Designing an antibody Fv against endodeoxyribonuclease RusA

The target, RusA: MKIVLNGVPPSLNRFAGRKNTWKYRDAKKQWSDAVYMACMAQRPYETLEKAMVRIDYYFPDRRRRDADNYAGKFLHDGLAHAKVIQDDDFAHLCTAVHGHVDRDNPRTEITVMRMVQE

The starting Fv, numbered sequentially along each chain: VH: QVQLVESGGGVVRPGRSLRLSCAASGFTLSDNTMNWVRQAPGKGLEWVAYINGIMNSGYYRDSVKGRFTISRDDSKNTLYLQMNSLRTEDTAVYYCARYSYSSDDDDDDDDPSGVWGLGTTVTVSS VL: DIVMTQSPLSLSVTPGEPASISCRSSQSLIDSDGVTYLDWYLQKPGHSPQLLIYLASNRFSGVPDRFSGSGSGTEYTLKISRVEAEDVGVYYCMQSYDYDSTFGQGTKLEIK

Folding the sequences together gives this model.
């Protein structure tokens, strides 16, 4: 499954020390809903018990950004809400985050794959 | 000052179309989740549709899906609801609403500033 | 859809006395971070709805402290410690947990 969203989520450091603030909750809601609905548009799909999730951010500029602030929290929440993945904890999710620059088309691409066990 | 002003309501026959407008001032409409909510005469509040700037399309209650289209014009800071194939059950006051708080101000208060318009009345009658 | 059920649907209160309105949701409104997506609105006669309480228990700016919200999971309560004449109108709970927000039926508050 691959979904494409407009723009890039805000850095988590904008919410430093206060993940329960109204501004944090609003950003989480907007981004998790956008993920949810992008997934629902691709029904039917099965819920993955273990998933590999790759996130590609296309930033509008080259400013320094720490990967820890772009770990994909709101996006993982949306995937779990849509039942694309069973849960967003380490038992159910492996995730990777990549940063790019695209000044003309800032966006977020999410690729979800079944995790292969040995 | 944050304000929402709806317009475009009226009296129409079943099967006709109307376009509602919601002019926003005091905030950037595309940075926020925007809703249309309606209230039939003597009835409670009923959500109709929403949109935000991250999504590629709006979302709709089942009873209006395929008939109504929510959209925005960012250059006019205006939200729209195109209502096609109107039914008598669509008769209501239609509100434009921002539930969630998102300030354009860099030094935000941590309180929501939910805002509703005054409403515009749609009457669908034979 | 998440069904929101209010009780009572009508309430007649002597000024200065307390009032309590309950709201039940058909599923939990708490997300993975412990955030509760339940708001309370008041619609005064002839007016659009106005926010009273957001995220179950937080008073919106300018709302008198006689209003309080509580609850978790599927059960929520709005309390008015001392009802005043200006509190007349219809009270709605609303969930914004899901993308299609839903409202309770409304509770009409009247003064005896």
């Amino acid at each position: 499954m691959k979904i494409v969203l407009n723009g890039v989520p805000p850095s988590l450091n904008r919410f430093a020390g206060r993940k329960n603030t109204w501004k944090y909750r609003d950003a989480k809601k907007q981004w998790s809903d956008a993920v949810y609905m992008a997934c629902m548009a691709q029904r039917p799909y099965e819920t993955l018990e273990k998933a590999m999730v790759r996130i590609d951010y296309y930033f509008p500029d080259r400013r320094r950004r720490d990967a820890d602030n772009y770990a994909g929290k709101f996006l993982h929440d949306g995937l779990a809400h849509a039942k694309v993945i069973q849960d967003d904890d380490f038992a159910h999710l492996c995730t990777a985050v990549h940063g790019h620059v695209d000044r003309d088309n800032p966006r977020t691409e999410i690729t979800v794959m079944r995790m292969v066990q040995e | 000052q944050v304000q929402l002003v709806e317009s475009g309501g009226g009296v129409v026959r079943p099967g006709r179309s109307l376009r509602l407008s919601c002019a926003a001032s005091g905030f950037t409409l595309s940075d926020n989740t925007m809703n249309w909510v309606r209230q039939a005469p003597g009835k409670g509040l009923e959500w109709v549709a929403y949109i935000n700037g991250i999504m590629n399309s709006g979302y709709y209650r089942d009873s209006v899906k395929g008939r109504f289209t929510i959209s925005r014009d960012d250059s006019k800071n205006t939200l729209y609801l195109q209502m096609n194939s109107l039914r008598t059950e669509d008769t209501a006051v239609y509100y434009c609403a921002r539930y969630s708080y998102s300030s354009d101000d860099d030094d935000d208060d941590d309180d929501p500033s939910g805002v509703w318009g005054l409403g515009t009345t749609v009457t669908v009658s034979s | 859809d998440i069904v929101m059920t209010q009780s009572p649907l009508s309430l007649s209160v002597t000024p200065g006395e307390p009032a309590s309105i309950s709201c039940r949701s058909s599923q939990s409104l708490i997300d993975s971070d412990g955030v509760t997506y339940l708001d309370w609105y008041l619609q005064k006669p002839g007016h659009s709805p106005q926010l009273l309480i957001y995220l179950a228990s937080n008073r919106f700016s300018g709302v008198p402290d006689r209003f309080s919200g509580s609850g978790s999971g599927t059960e929520y309560t709005l309390k008015i410690s001392r009802v005043e004449a200006e509190d007349v109108g219809v009270y709605y709970c609303m969930q914004s947990y899901d993308y299609d927000s839903t409202f309770g039926q409304g509770t009409k508050l009247e003064i005896k």

All structures and effects described here are computed predictions, not measurements.

Q: Is heavy-chain Tyr50Asn + Tyr99Leu + Pro112Trp + light-chain Asp33Gln an upgrade? Heavy-chain Tyr50 hydrogen-bonds to target Asp33, Pro112 rests on target Trp22, and light-chain Asp33 pairs with target Lys28 and Lys73.

A: No, a predicted downgrade from the start. The new heavy-chain residues make no lasting contact. Gln33 touches target Lys28 but forms neither salt bridge, probably part of the cost.

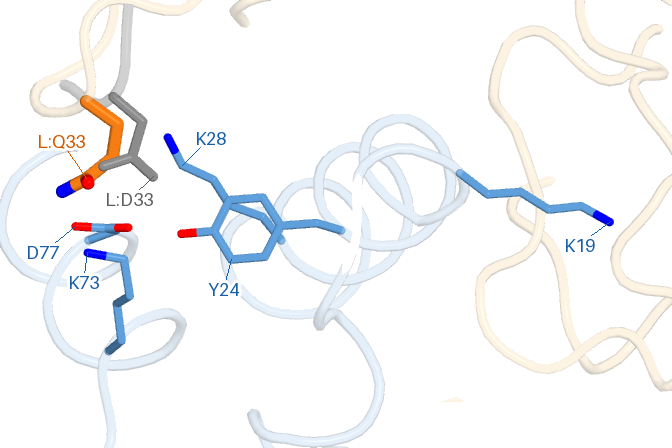
Light-chain Asp33Gln, old side chain gray and new orange, with target Tyr24, Lys28 and Lys73 in blue. The close-ups each come from a single predicted structure, whose polar contacts are dashed; the text goes by what most predictions agree on, which may be fewer bonds.

Q: Does heavy-chain Tyr59Phe + Ser100His + Tyr101Phe + Pro112Trp improve, impair or maintain binding? Tyr59 touches target Met37, the others touch target Trp22, and Ser100 hydrogen-bonds to target Asp26.

A: It likely maintains it, and the start remains the running best. Phe59 adds target Tyr36, perhaps offsetting looser contact with Trp22.

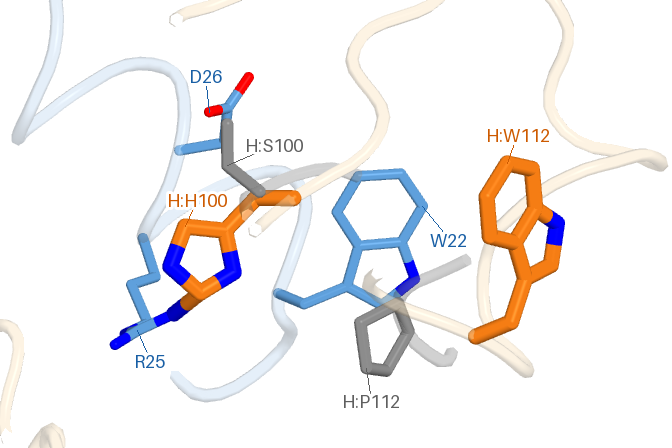
Heavy-chain Ser100His + Pro112Trp near target Trp22, Arg25 and Asp26.

Q: With heavy-chain Thr33Asn + Asp104Gly + Asp110Phe, would binding get stronger? Thr33, in CDR-H1, grazes target Gln30, and both CDR-H3 aspartates make little or no contact.

A: Yes, it is predicted to, and this variant becomes the running best. Asn33 lies against target Gln30 and hydrogen-bonds to target Asp33, while heavy-chain Asn52 gains target Ala34 and Met37. An amide suits a carboxylate partner, though the three replacements cannot be credited separately.

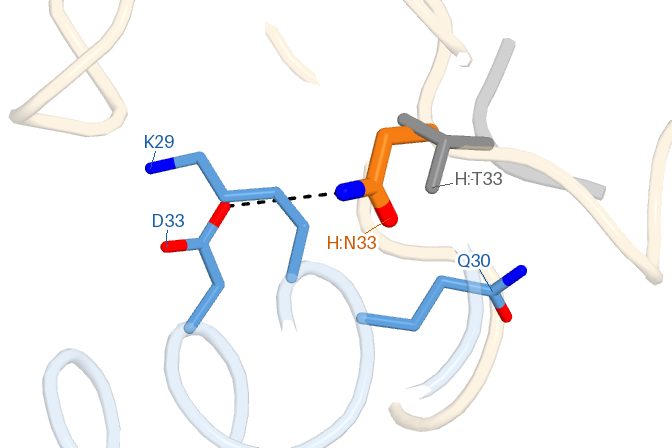
Heavy-chain Thr33Asn near target Lys29, Gln30 and Asp33.

Q: Is heavy-chain Ser102Tyr + light-chain Ser32Lys + Asp33Glu + Tyr37Gln worth it? In order, the old residues contact target Trp22 and Asp26, Asp77, Lys28 and Lys73, and Lys29.

A: Probably not; binding is predicted to fall far below the running best. The model cannot place this variant reliably, so contacts offer no explanation.

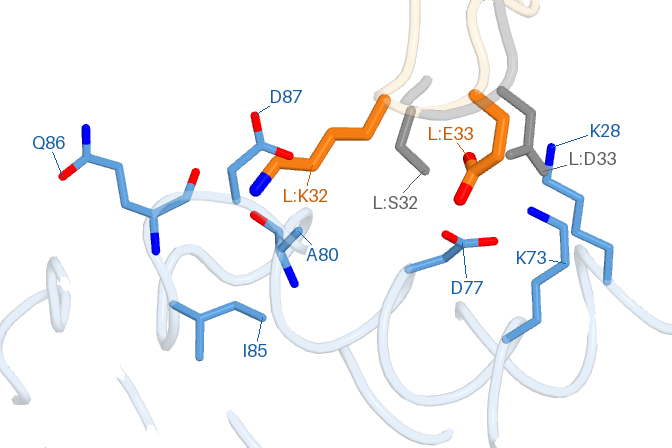
Light-chain Asp33Glu + Ser32Lys, laid onto the earlier pose, near target Lys28, Lys73 and Asp77.

Q: What would heavy-chain Asn52Gln + Met55Thr + light-chain Leu55Glu do to binding? Asn52 touches target Gln30, Ala34 and Met37, Met55 touches target Leu5 and Asn6, and Leu55 touches target Arg25.

A: It is expected to weaken it greatly. Glu55 gains a salt bridge to target Arg25, but Gln52 loses target Met37 and heavy-chain Ile54 loses its backbone bond to target Asn6. A disturbed CDR-H2 may outweigh the new charge pair.

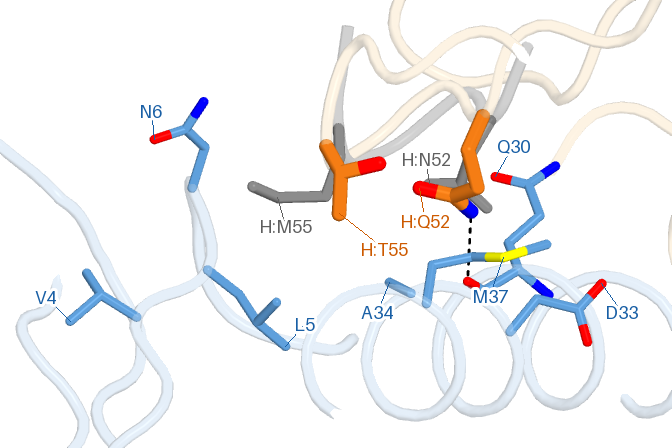
Heavy-chain Asn52Gln + Met55Thr near target Asn6, Ala34 and Met37.

Q: What's the verdict on heavy-chain Asn32His + Asn33Phe + light-chain Asp98Ser + Tyr99Trp? Asn33 hydrogen-bonds to target Asp33, and Asp98 to target Tyr36 and His81.

A: Unfavourable, with weaker predicted binding. Phe33 lies against target Lys29 and Gln30, and Trp99 keeps the old tyrosine's partners. The hydrogen bonds are gone, and bulk apparently does not make up for them.

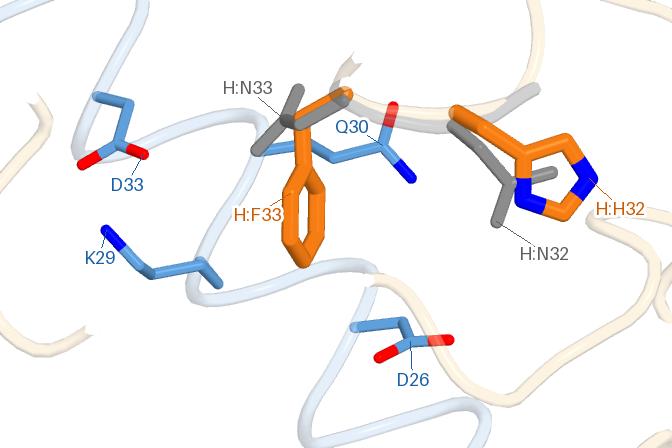
Heavy-chain Asn33Phe + Asn32His near target Lys29, Gln30 and Asp33.

Q: Is heavy-chain Asn52Ile + Ile54Val + light-chain Tyr54His an upgrade? Asn52 bonds to the backbone of target Gln30, Ile54 touches target Asn6, Gln30, Trp31 and Ala34, and framework Tyr54 meets target Trp22.

A: No, a computed downgrade. Ile52 lacks the amide's hydrogen bond, Val54 gives up target Asn6 and Ala34, and His54 leaves target Trp22. Any of these losses could matter.

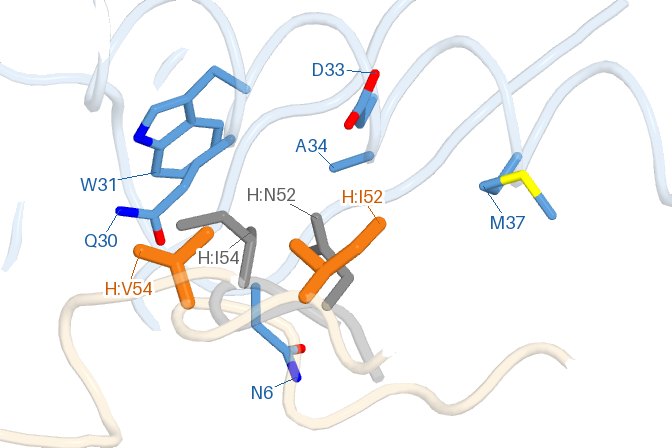
Heavy-chain Asn52Ile + Ile54Val near target Gln30, Trp31 and Ala34.

Q: Does heavy-chain Ser102Asn + light-chain Ser32Lys + Tyr97Leu + Asp98Thr improve, impair or maintain binding? Ser102 hydrogen-bonds to target Asp26, Ser32 to target Asp77, and Asp98 to target Tyr36 and His81.

A: It likely impairs it severely in the model. Lys32 finds target Asp88, but Asn102 and Thr98 only skim their partners. One salt bridge seems a poor trade for several hydrogen bonds.

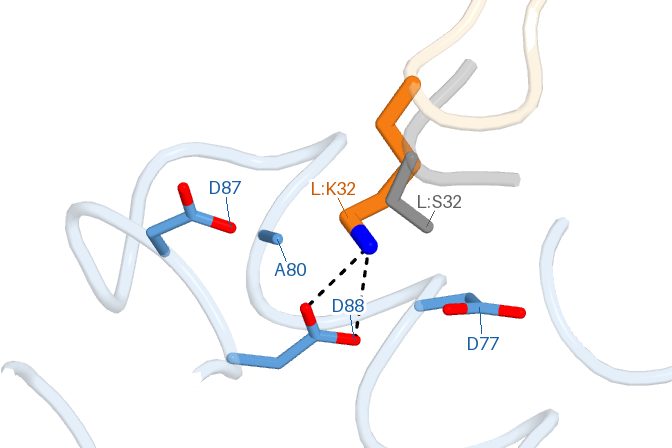
Light-chain Ser32Lys near target Asp77, Asp87 and Asp88.

Q: With heavy-chain Asn33Val + Tyr101His + Pro112Ala, would binding get stronger? Asn33 bonds to target Asp33, Tyr101's backbone bonds to target Asp26, and Pro112 touches target Trp22.

A: No, it is predicted to weaken. Val33 and Ala112 still touch the target, but both bonds vanish. CDR-H2 also loses contacts, so the effect may spread beyond the replaced residues.

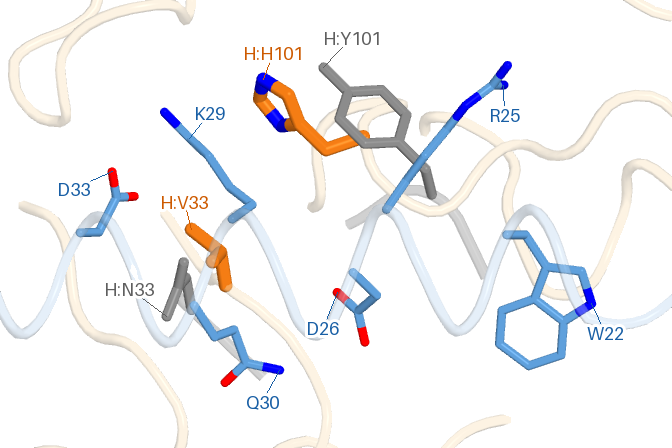
Heavy-chain Tyr101His + Asn33Val near target Asp26, Gln30 and Asp33.

Q: Is heavy-chain Met55Gln + Tyr101Arg + light-chain Thr36Asn + Asp98His worth it? Met55 touches target Leu5 and Asn6, Tyr101 bonds to target Asp26, and Asp98 to target Tyr36 and His81.

A: Probably not; binding is predicted to fall. Gln55 bonds to the backbone of target Asn6, Arg101 meets target Trp22, and His98 keeps only target Tyr36. Heavy-chain Asn52 and Ile54 again lose contacts, a possible cause.

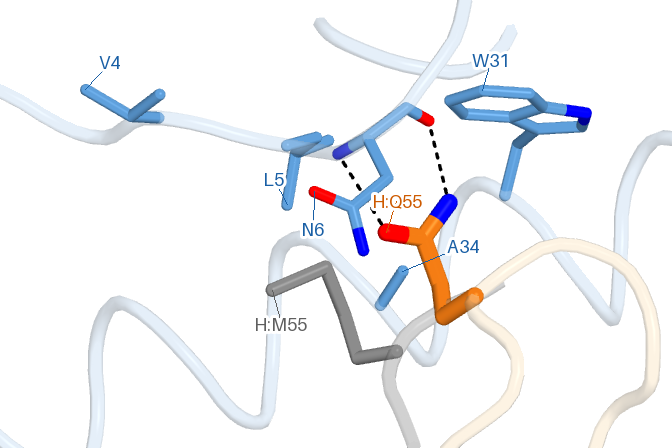
Heavy-chain Met55Gln near target Leu5, Asn6 and Ala34.

Q: What would heavy-chain Asp31Arg + Asn33Asp + light-chain Asp31Thr do to binding? The heavy-chain residues bond to target Gln30 and Asp33, respectively, and light-chain Asp31 pairs with target Lys28.

A: It is expected to weaken it sharply. No dependable structure emerges, so repulsion between the new aspartate and target Asp33 is only a guess.

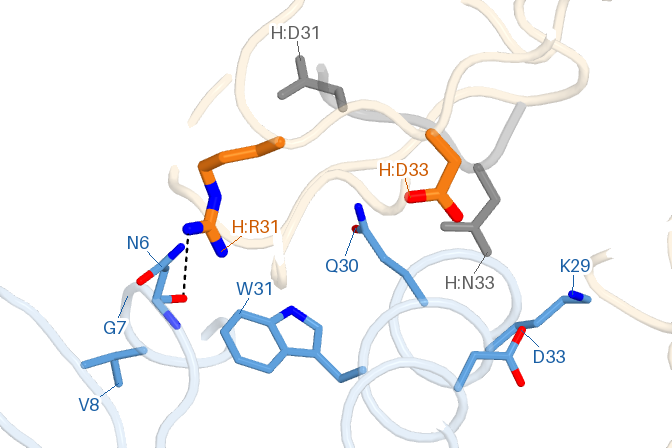
Heavy-chain Asn33Asp + Asp31Arg near target Gln30, Trp31 and Asp33.

Q: What's the verdict on heavy-chain Met55Leu + Tyr101Leu + light-chain Tyr97Leu + Tyr99Leu? In order, the old residues contact target Leu5 and Asn6, Asp26, Lys29 and His81, and Tyr36 and Met37.

A: Favourable: predicted binding improves, making this the running best. The pose shifts. Heavy-chain Leu55 settles on target Ala34, Met37 and Ala38, Leu101 on target Trp22, and light-chain Leu99 on target Asp33, Tyr36 and Met37. Together, the leucines may fit this largely nonpolar helical surface well enough to outweigh lost hydrogen bonds, including that of heavy-chain Asn33.

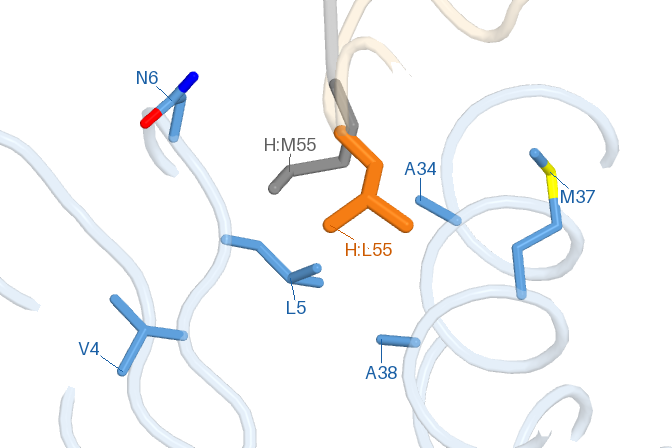
Heavy-chain Met55Leu near target Ala34, Met37 and Ala38.

Q: Is heavy-chain Leu101Lys + light-chain Thr36Asn + Tyr37Glu + Asp98His an upgrade? Leu101 covers target Trp22, Thr36's backbone bonds to target Asn20 and Arg25, and Tyr37 leans on that arginine.

A: No, a predicted downgrade. Glu37 pairs with target Arg25 and His98 bonds to target His81, but Asn36 disengages and Lys101 only brushes target Trp22. The lost packing and backbone bonds may count for more.

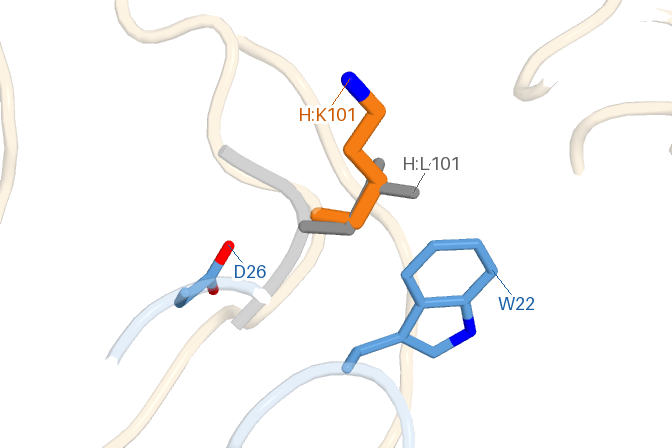
Heavy-chain Leu101Lys near target Trp22 and Asp26, with the old binder laid onto the new pose.

Q: Does heavy-chain Asp111Ser + light-chain Tyr37Glu + Leu99Phe improve, impair or maintain binding? Asp111 has no stable partner, Tyr37 touches target Arg25, and Leu99 touches target Asp33, Tyr36 and Met37.

A: A large impairment is predicted. Glu37 again pairs with target Arg25, but neighbouring CDR-L1 contacts drop away, and Phe99 misses target Met37. Shape may matter more here than an added charge.

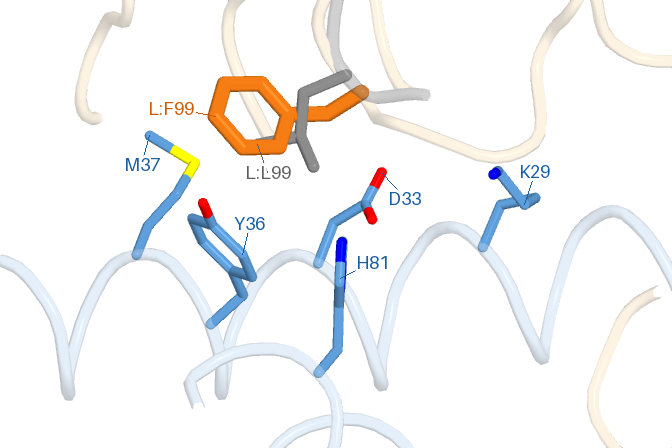
Light-chain Leu99Phe near target Asp33, Tyr36 and Met37.

Q: With heavy-chain Asp31Asn + Asp106Pro + light-chain Asp100Pro, would binding get stronger? Asp31 grazes target Gln30, Asp106 grazes target Arg14, and Asp100 has no stable partner.

A: No, modelled binding weakens instead. Asn31's backbone bonds to target Gln30, and Pro106 meets target Pro10, Arg14 and Phe15. Light-chain Asp98 loses its backbone bond to target Lys29, but the contacts do not clearly explain the decline.

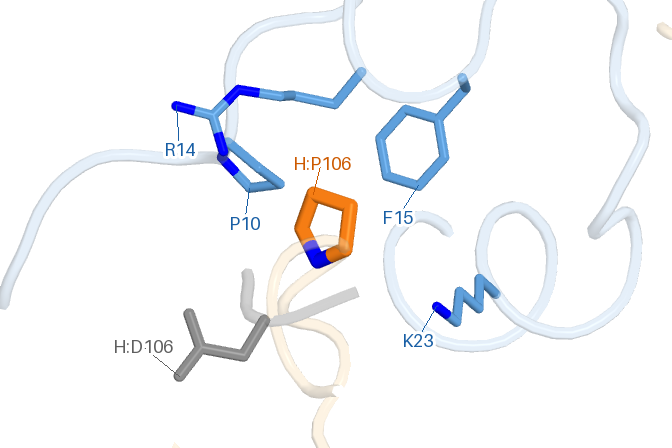
Heavy-chain Asp106Pro near target Pro10, Arg14 and Phe15, with the old binder laid onto the new pose.

Q: Is light-chain Asp33Gln + Gly34Arg + Thr36His + Leu99Met worth it? Asp33 pairs with target Lys19, Lys28 and Lys73, and Thr36's backbone bonds to target Asn20 and Arg25.

A: Probably not; binding is predicted to fall. Met99 keeps the leucine's partners, but Gln33 forms no salt bridges, and Arg34 and His36 find no hold. This lysine cluster probably prefers a negative charge.

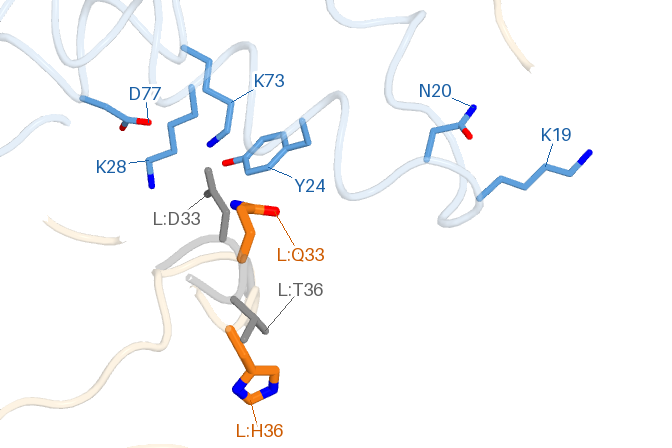
Light-chain Asp33Gln + Thr36His near target Lys19, Asn20, Lys28 and Lys73.

Q: What would heavy-chain Asp108Glu + light-chain Gly34Val + Val35Ser + Leu97Gly do to binding? Val35 nestles against target Lys19, Tyr24 and Arg25, while the others make only glancing contact.

A: It is expected to weaken it. Ser35 merely skims target Tyr24, and light-chain Thr36 loses its bond to target Arg25. Serine may be too small and polar to fill valine's place.

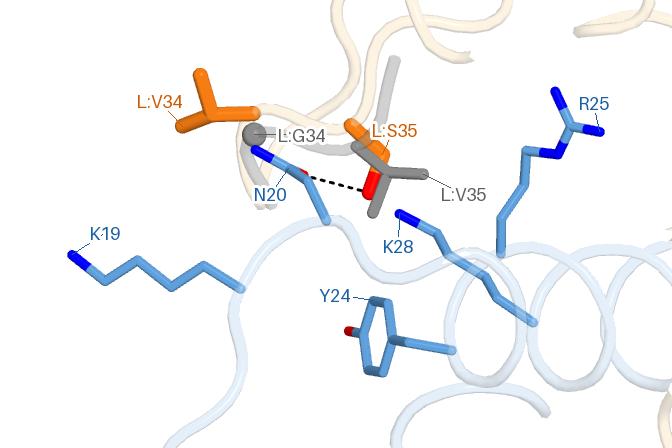
Light-chain Val35Ser + Gly34Val near target Lys19, Tyr24 and Arg25.

The overall best carries heavy-chain Thr33Asn + Met55Leu + Tyr101Leu + Asp104Gly + Asp110Phe + light-chain Tyr97Leu + Tyr99Leu. It is predicted to bind far better than the start, with a confidently modelled interface.

Its sequence: VH: QVQLVESGGGVVRPGRSLRLSCAASGFTLSDNNMNWVRQAPGKGLEWVAYINGILNSGYYRDSVKGRFTISRDDSKNTLYLQMNSLRTEDTAVYYCARYSLSSGDDDDDFDPSGVWGLGTTVTVSS VL: DIVMTQSPLSLSVTPGEPASISCRSSQSLIDSDGVTYLDWYLQKPGHSPQLLIYLASNRFSGVPDRFSGSGSGTEYTLKISRVEAEDVGVYYCMQSLDLDSTFGQGTKLEIK

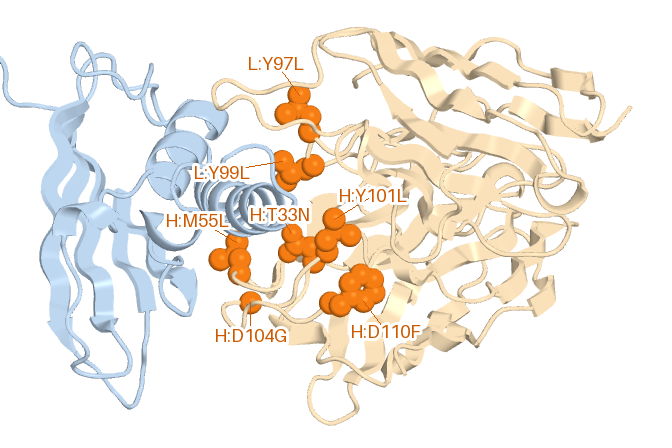
The whole final complex, target pale blue and binder pale orange, with side chains that differ from the start as orange spheres.

The predictions favor aliphatic side chains against the target's helices: heavy-chain Ile54 and Leu55 and light-chain Leu99 around target Ala34 and Met37, and heavy-chain Leu101 on target Trp22, which light-chain Tyr54 and Leu55 also cover. Beside target Gln30 and Asp33, they favor the polar heavy-chain Asn33, Tyr50 and Asn52.

On the target's basic patch, they favor light-chain Asp31 and Asp33 facing the lysines, with light-chain Val35, Thr36, Tyr37 and Asp39 around target Arg25. Variants that neutralize the lysine-facing aspartates, replace heavy-chain Asn52, or trade existing contacts for a new salt bridge are all predicted to bind worse. Because every replacement comes in a group, these preferences remain inferences.